The binder covers a mostly helical surface of All9031, a protein from Nostoc. A long helix there presents charged and polar side chains at one end, a tryptophan near the middle and small or greasy ones at the other, with a loop and another helix alongside. The binder is a 64-residue minibinder of two helices.

Target sequence: MKQNQKLFLTIKRRVDSSEGQLLKYLKTEPFDLGTLPEIVMLTLKQHWSPFAMSADGVDGEQLRQRAIWAIEQLEAQAALIRAVFLEPAVVKTQTIANQGQAQQTNGFSDNGFLPQTSSRNHNSSN

Starting binder: SEHIEELKRESQLIADMLKKIATKLLRKQGGGAEERLERFVSEVRRRPERFINMLEAEEAAAQQ

This is the structural model for those sequences.
């Protein structure tokens, strides 16, 4: 029986590289999410399992369901990143806007696309 | 089926992971953070529920 065959994945990166620092971070098991291999496998499944299934000859409902699953997980991850790092409720953005000065630039929005918005008076004989 | 059960487990596992991350990181942002956390967690849990319901309906239809 071949049920006990296993595959290895080995990833080697220098500790002082950005990728090495990412691996080092994940080895600390941040947020108690699980081991590095578990996190890596979930990440690989989210990005690649529909393609691997398709290449393996899977189609129809199973492939469609895996693709929908993958999309849902990627969208949820993107939403988390946005909520944590990009949402304007972060106090630092309010402080910077205060420093940025009350630029009531209330009318410059047409600076880049004016040629086609001929709502200006100089449409012709000028 | 084994395929359906695997998708259900993976959806719940990842939703729980996202909740853990959001709980730890959004709570540290202060002011109003609990309301934002509650809204995010509610949305993150609702997505796998809708997906799992879809899987179950499709499995039931395939039994006909």
């Amino acid at each position: 029986m071949k049920q006990n065959q296993k595959l290895f994945l080995t990833i080697k990166r220098r500790v002082d590289s950005s990728e090495g620092q990412l691996l080092k971070y994940l080895k600390t098991e941040p947020f108690d999410l699980g081991t590095l291999p578990e996190i890596v496998m979930l990440t690989l499944k989210q990005h690649w399992s529909p393609f691997a299934m398709s290449a393996d000859g899977v189609d129809g409902e199973q492939l469609r369901q895996r693709a929908i699953w993958a999309i849902e997980q990627l969208e949820a991850q993107a939403a988390l990143i946005r909520a944590v790092f990009l949402e304007p409720a972060v106090v630092k953005t309010q402080t910077i806007a205060n420093q940025g000065q009350a630029q009531q630039t209330n009318g410059f929005s047409d600076n880049g696309f004016l040629p086609q918005t001929s709502s200006r008076n100089h449409n012709s004989s000028n | 089926s084994e395929h359906i059960e695997e998708l259900k487990r993976e959806s719940q596992l990842i939703a729980d992971m996202l909740k853990k991350i959001a709980t730890k990181l959004l709570r540290k942002q202060g002011g109003g953070a609990e309301e934002r956390l509650e809204r995010f967690v509610s949305e993150v849990r609702r997505r796998p529920e809708r997906f799992i319901n879809m899987l179950e309906a499709e499995e039931a239809a395939a039994q006909q």

All structures here are computed, and each verdict on binding comes from scoring a predicted interface, not from an experiment.

## Trial 1

What do I14H, E43Y and F51Y do to the starting design? I14 lies against target L42, Q46, W69 and Q73, F51 rests on target I68 and W69, and E43 has no steady partner.

The predicted effect is positive, and this becomes the current lead. H14 hydrogen-bonds to target Q46, Q73 and Q77, Y43 reaches target A79 and F108, and Y51 adds a bond to the target's Q65 backbone. Histidine plausibly suits the cluster of glutamines, though the three edits share the credit.

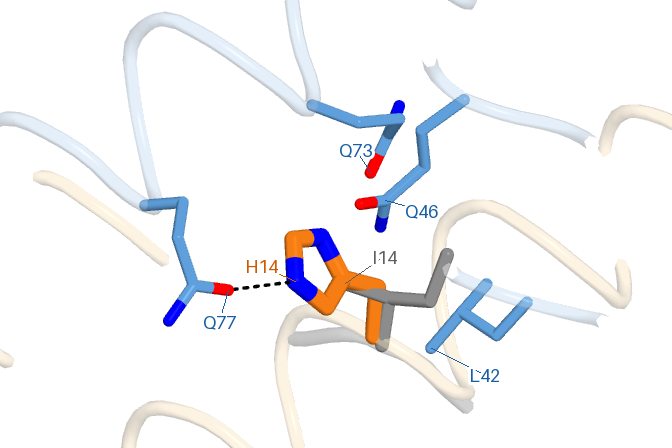
I14H beside target L42, Q46, Q73 and Q77, with the old side chain gray, the new one orange and target residues blue. Each close-up shows one of several predicted models, with close polar atoms joined by dashes; some don't hold up in repeat predictions, and the text doesn't count them.

## Trial 2

How do H3Q, S11T, Q12L and M17N fare? On the first helix, H3 meets target Q62 and Q65, S11 hydrogen-bonds to target W69, M17 touches target L33 and L42, and Q12 lacks a steady contact.

The variant is superior by the score, so all four edits carry forward. Q3 adds hydrogen bonds to the side chain and backbone of target Q62, which may explain the gain. T11 keeps the bond to W69, N17 retains only L33, and L12 stays off the target.

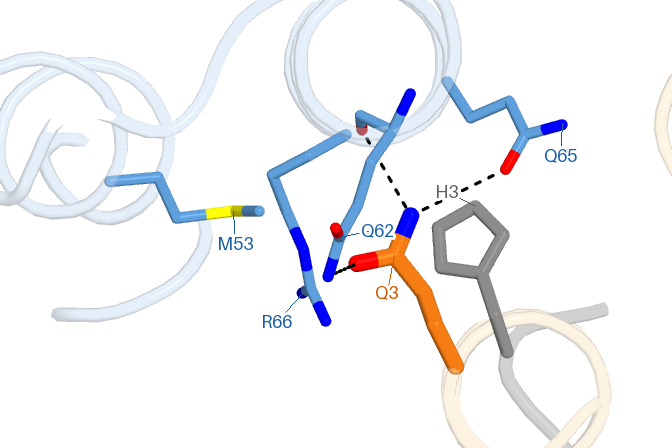
H3Q with target Q62, Q65 and R66.

## Trial 3

What follows from L7G, L18Y and F40L? L7 sits against target Q65, R66 and W69, L18 against target A76 and Q77, and F40 against target A79 and L80.

The predicted effect is strongly negative, and the model cannot place the binder reliably. Glycine removes a packing side chain and tends to weaken helices, but the cause cannot be singled out.

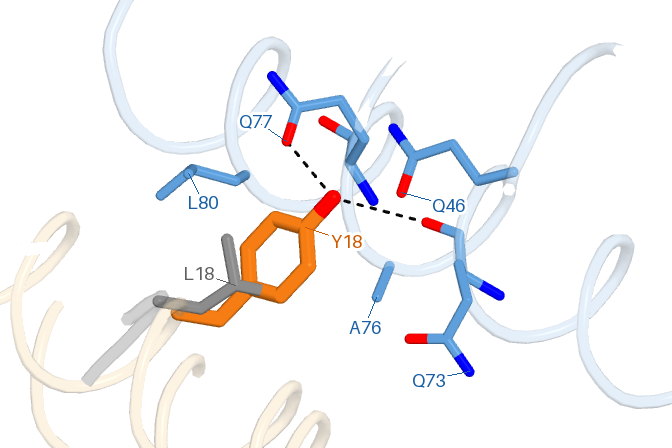
L18Y with target A76, Q77 and L80.

## Trial 4

And L7F, F40W and R47K? L7 and F40 have the contacts just described, while R47 forms salt bridges with target E72 and E75.

This design is far inferior by the score, with no trustworthy pose. The bulkier rings may fit poorly, and lysine may not span two carboxylates as arginine does.

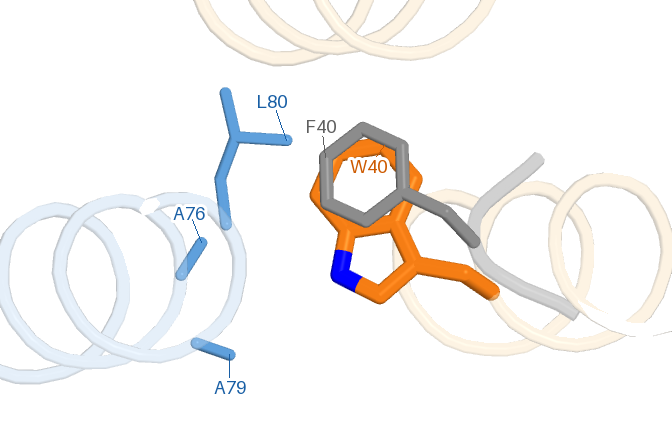
F40W with target A76, A79 and L80.

## Trial 5

What comes of E10D, L18N, R36W and Y43S? E10 pairs with target K45 and R66 and leans on W69, R36 meets the target's A83 backbone and P88, and L18 and Y43 both touch target A76.

A large negative effect is predicted, and the binder's position becomes uncertain. Aspartate may be too short for the salt bridges, while N18 and S43 offer little nonpolar surface.

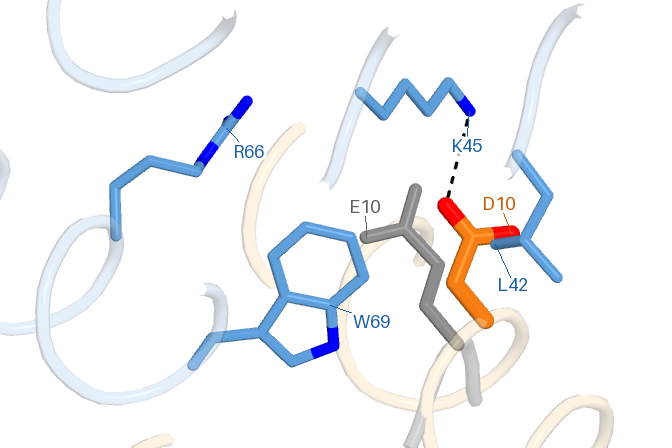
E10D with target K45, R66 and W69.

## Trial 6

What if H14I, Y43E and Y51F restore the starting residues? H14 bonds to three target glutamines, Y43 covers target A76 and A79, and Y51 bonds to the target's Q65 backbone.

The result is inferior by the score, so the current lead stands. I14 and F51 still touch the target but lose their hydrogen bonds, and E43 makes no lasting contact. This supports the trio as a set without ranking its members.

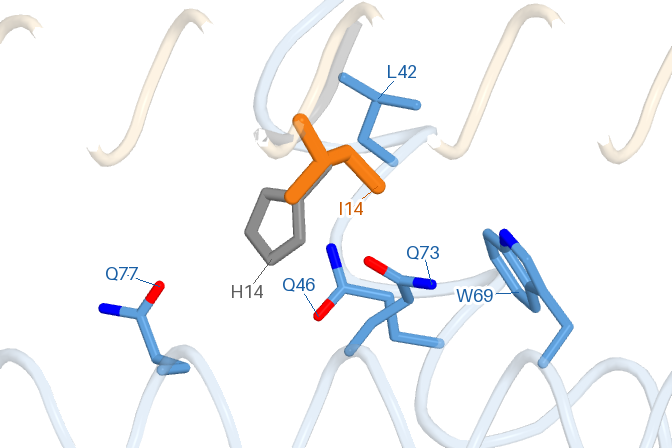
H14I with target Q46, Q73 and Q77.

## Trial 7

Where do L18F, R39V and Y51R leave the design? L18 touches target A76 and Q77, R39 pairs with target E87, and Y51 lies on target I68 and W69.

The predicted effect is sharply negative. F18 adds target L80 and R51 pairs with target E72, but V39 loses its salt bridge and R51 leaves W69. The binder shifts, and Q3, E6 and L7 lose contacts with target Q65 or R66, which probably outweighs the additions.

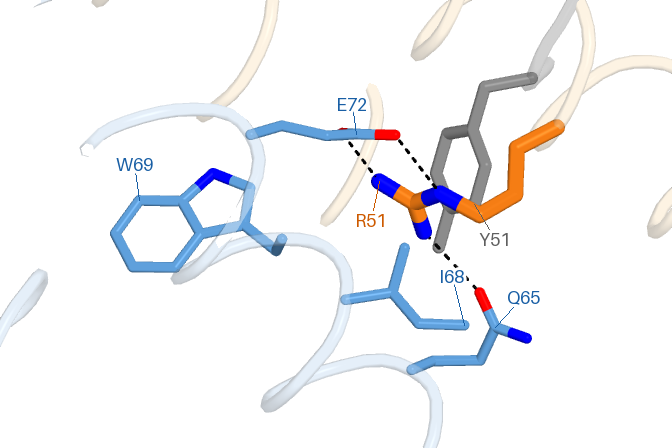
Y51R with target Q65, I68, W69 and E72.

## Trial 8

How does the interface respond to L18I, K24R, F40M and Y43F? K24 meets the target loop at P30 and F31, and the other three lie along target A76 to L80.

The predicted effect is neutral, and the current lead stays. I18 trades target Q77 for L80, R24 pairs with target D32, M40 adds target A83, and F43 keeps the tyrosine's contacts. This patch seems to accept some similar nonpolar substitutes, and the hydroxyl of Y43 looks dispensable.

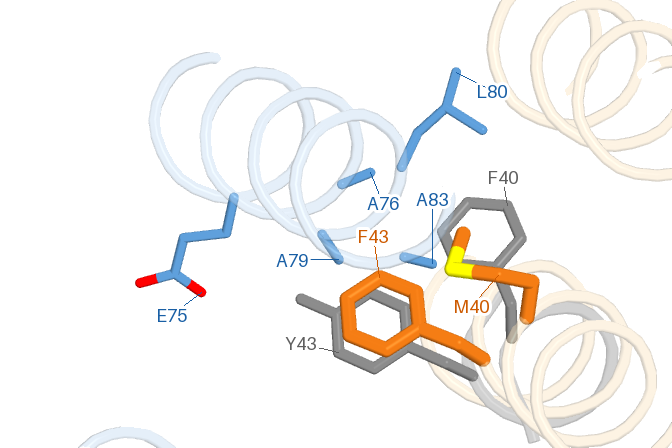
F40M and Y43F with target A76, A79, L80 and A83.

## Trial 9

What about Q3F, H14G and G30Y? Q3 bonds to target Q62 and Q65, H14 to target Q46, Q73 and Q77, and G30, in the binder's loop, has no regular partner.

By the score, the variant is much inferior. The binder moves, F3 touches its glutamines without bonding, and G14 only grazes Q73. Y30 reaches target V84 and A89, apparently too little to replace two sets of hydrogen bonds.

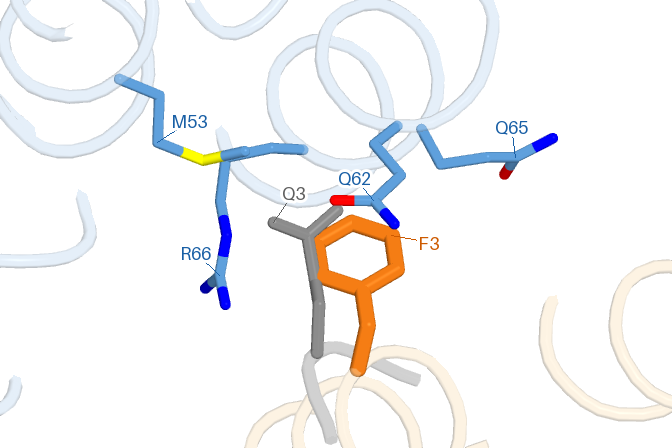
Q3F with target Q62, Q65 and R66.

## Trial 10

What happens with L18P, I21M and E58N? L18 rests on target A76 and Q77, and I21 on target F31, L33 and L80. E58 pairs with target R64 and bonds to Q65, close to the like-charged E61.

The effect is predicted to be heavily negative, and no dependable pose emerges. A mid-helix proline is one suspect, and asparagine cannot form the salt bridge.

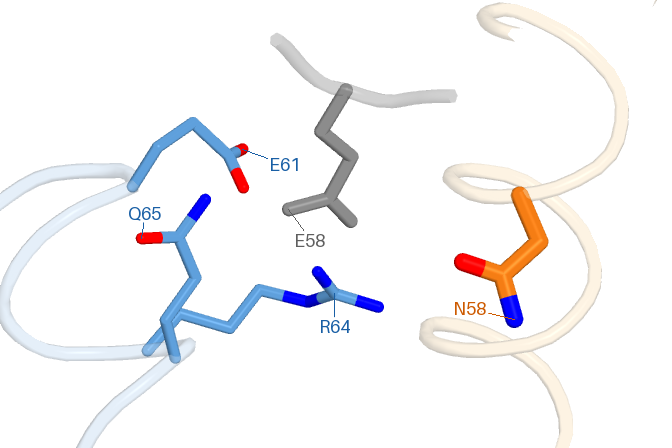
E58N with target E61, R64 and Q65.

## Trial 11

How do K24P, R45E and P48A compare? K24 bonds to the target's P30 backbone and touches F31, while binder R45 and P48 have no steady target contact.

The design is superior by the score and becomes the current lead. P24 keeps F31 but gives up the hydrogen bond, E45 and A48 stay off the target, and L18 gains target L80. These contacts do not readily explain the gain, which might come from changes in helix shape.

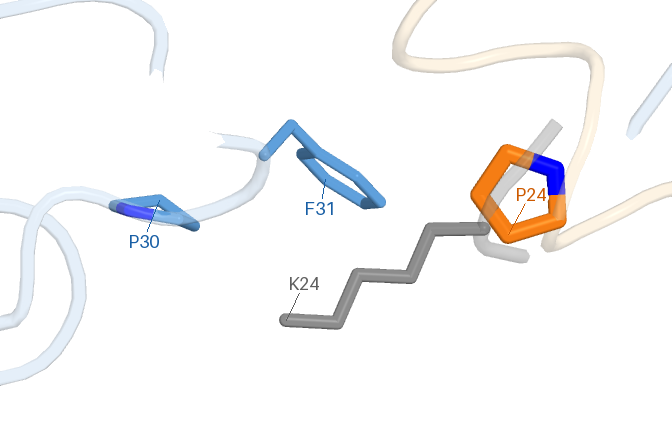
K24P with target P30 and F31.

## Trial 12

What do L25N, R39E, R47F and E58Q bring? L25 touches target F31 and V84, and R39 now only brushes target E87. R47 pairs with target E72 and E75, and E58 with target R64.

They have a large negative predicted effect. N25 loses F31, E39 makes no steady contact, F47 merely rests on E72, and Q58 bonds to target E61 and Q65. Losing the salt bridges at both 47 and 58 is a likely cost.

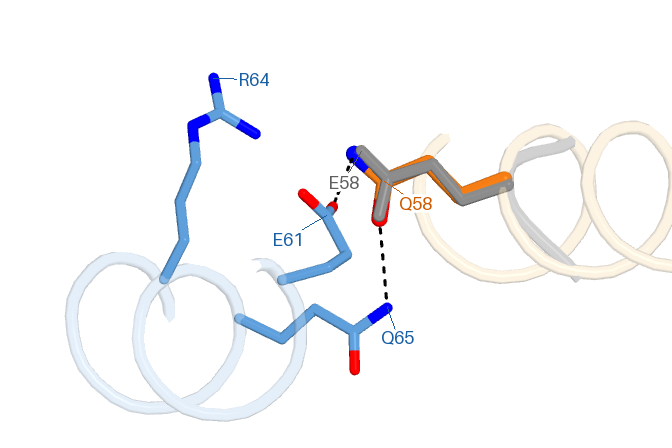
E58Q with target E61, R64 and Q65.

## Trial 13

What is the effect of E10R, R36A and R47F? Each old residue forms salt bridges: E10 with target K45 and R66, R36 with target E87, and R47 with target E72 and E75.

It is predicted to be strongly negative, leaving the pose unresolved. None of those pairings remains possible, and R10 would probably repel its positive neighbors.

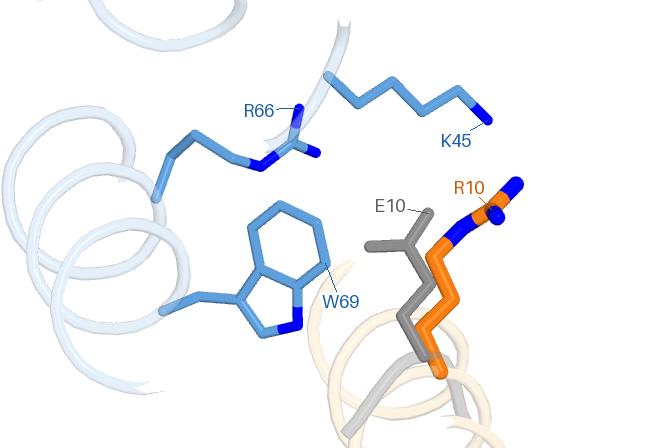
E10R with target K45, R66 and W69.

## Trial 14

How do I4S, T11I and E58P turn out? I4 grazes target Q65, T11 bonds to target W69, and E58 holds target R64 and Q65.

The score rates this variant far inferior. S4 still grazes Q65, I11 lies on target W69 and E72 without a hydrogen bond, and P58 only touches R64. The binder shifts and E6 loses both its salt bridges, so lost polar anchors are a plausible cause.

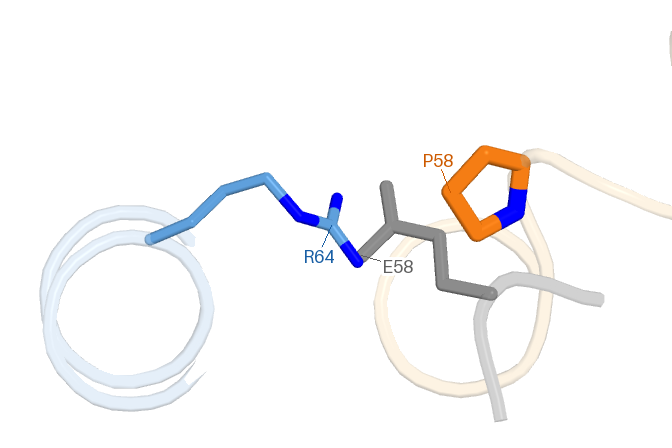
E58P with target R64.

## Trial 15

What results from E10R, K20D, A22T and E58W? E10 and E58 pair with the target's K45, R66 and R64, K20 touches target L33, and A22 skims target L80.

The predicted effect is very negative, with no credible placement of the binder. Removing two acids that face positive target residues may be responsible.

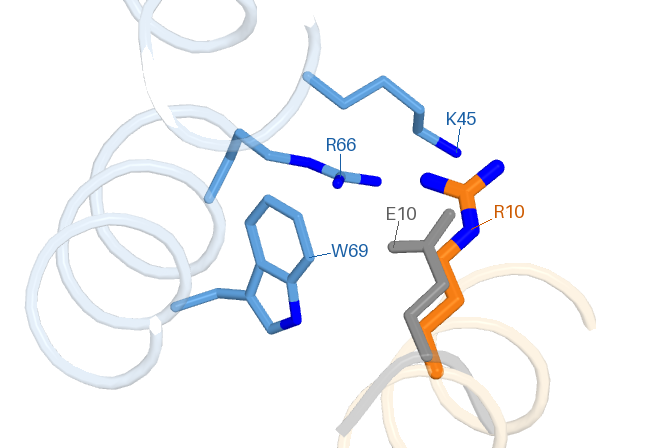
E10R with target K45, R66 and W69.

## Trial 16

What do T11V, G31A and L55F do? T11 bonds to target W69, L55 rests on target Q65, and G31 in the binder's loop has no steady contact.

The variant proves greatly inferior by the score. F55 spreads onto target I68 and W69, but V11 touches only target E72, L7 loses target R66, and H14 loses its bond to target Q46. The missing hydroxyl at 11 may matter, as in trial 14, though neither trial isolates it.

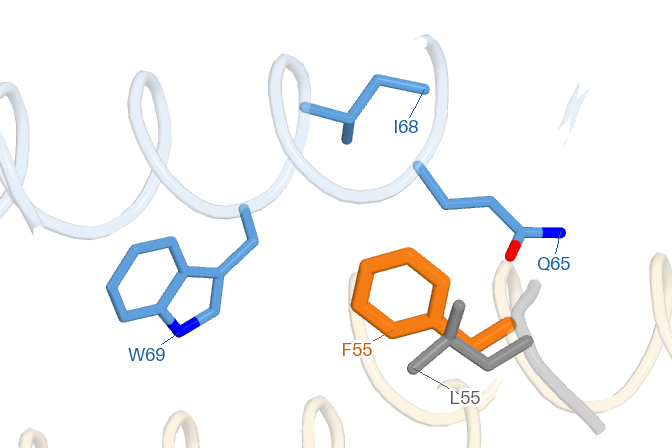
L55F with target Q65, I68 and W69.

## The final design

The best design comes from trial 11 and carries the edits of trials 1, 2 and 11. It is far superior to the start by the score, and its interface is predicted with confidence.

Final binder: SEQIEELKRETLLHADNLKKIATPLLRKQGGGAEERLERFVSYVERRAERYINMLEAEEAAAQQ

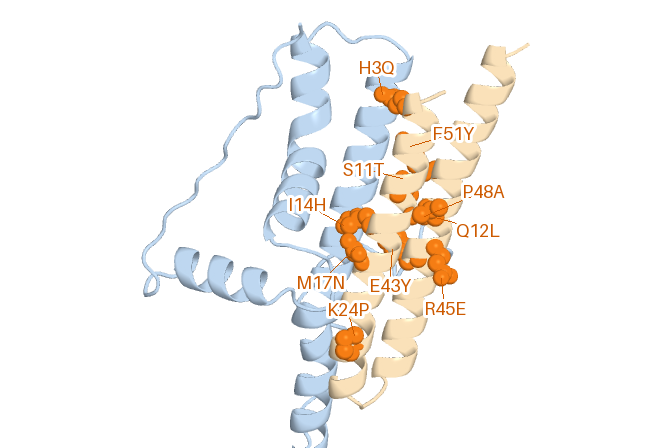
The final complex, with the target pale blue, the binder pale orange and side chains that differ from the start as orange spheres.

## What the target wants

Since edits always come in groups, preferences at single positions are inferences. The predictions favor complementary charges: glutamates at binder positions 6 and 10 for target K45 and R66, glutamate at 58 for target R64, and arginines at 47 for target E72 and E75 and at 36 for target E87.

They also favor hydrogen-bonding side chains at the polar sites: binder Q3 and H14 among the target's glutamines, a small hydroxyl residue at 11 beside target W69, and Y51 at the target's Q65 backbone. Nonpolar packing comes from binder L7 against target W69, and from positions 18, 21, 25, 40 and 43 over the target's F31 loop and A76 to V84 stretch. Leucine or isoleucine appears to suit 18, phenylalanine or methionine 40, and an aromatic ring 43.

The predictions disfavor removing or reversing the paired charges, trading hydrogen bonds for greasy contact, and placing glycine at 7 or 14. Proline appears in poorly scoring designs at 18 and 58, yet is accepted at 24.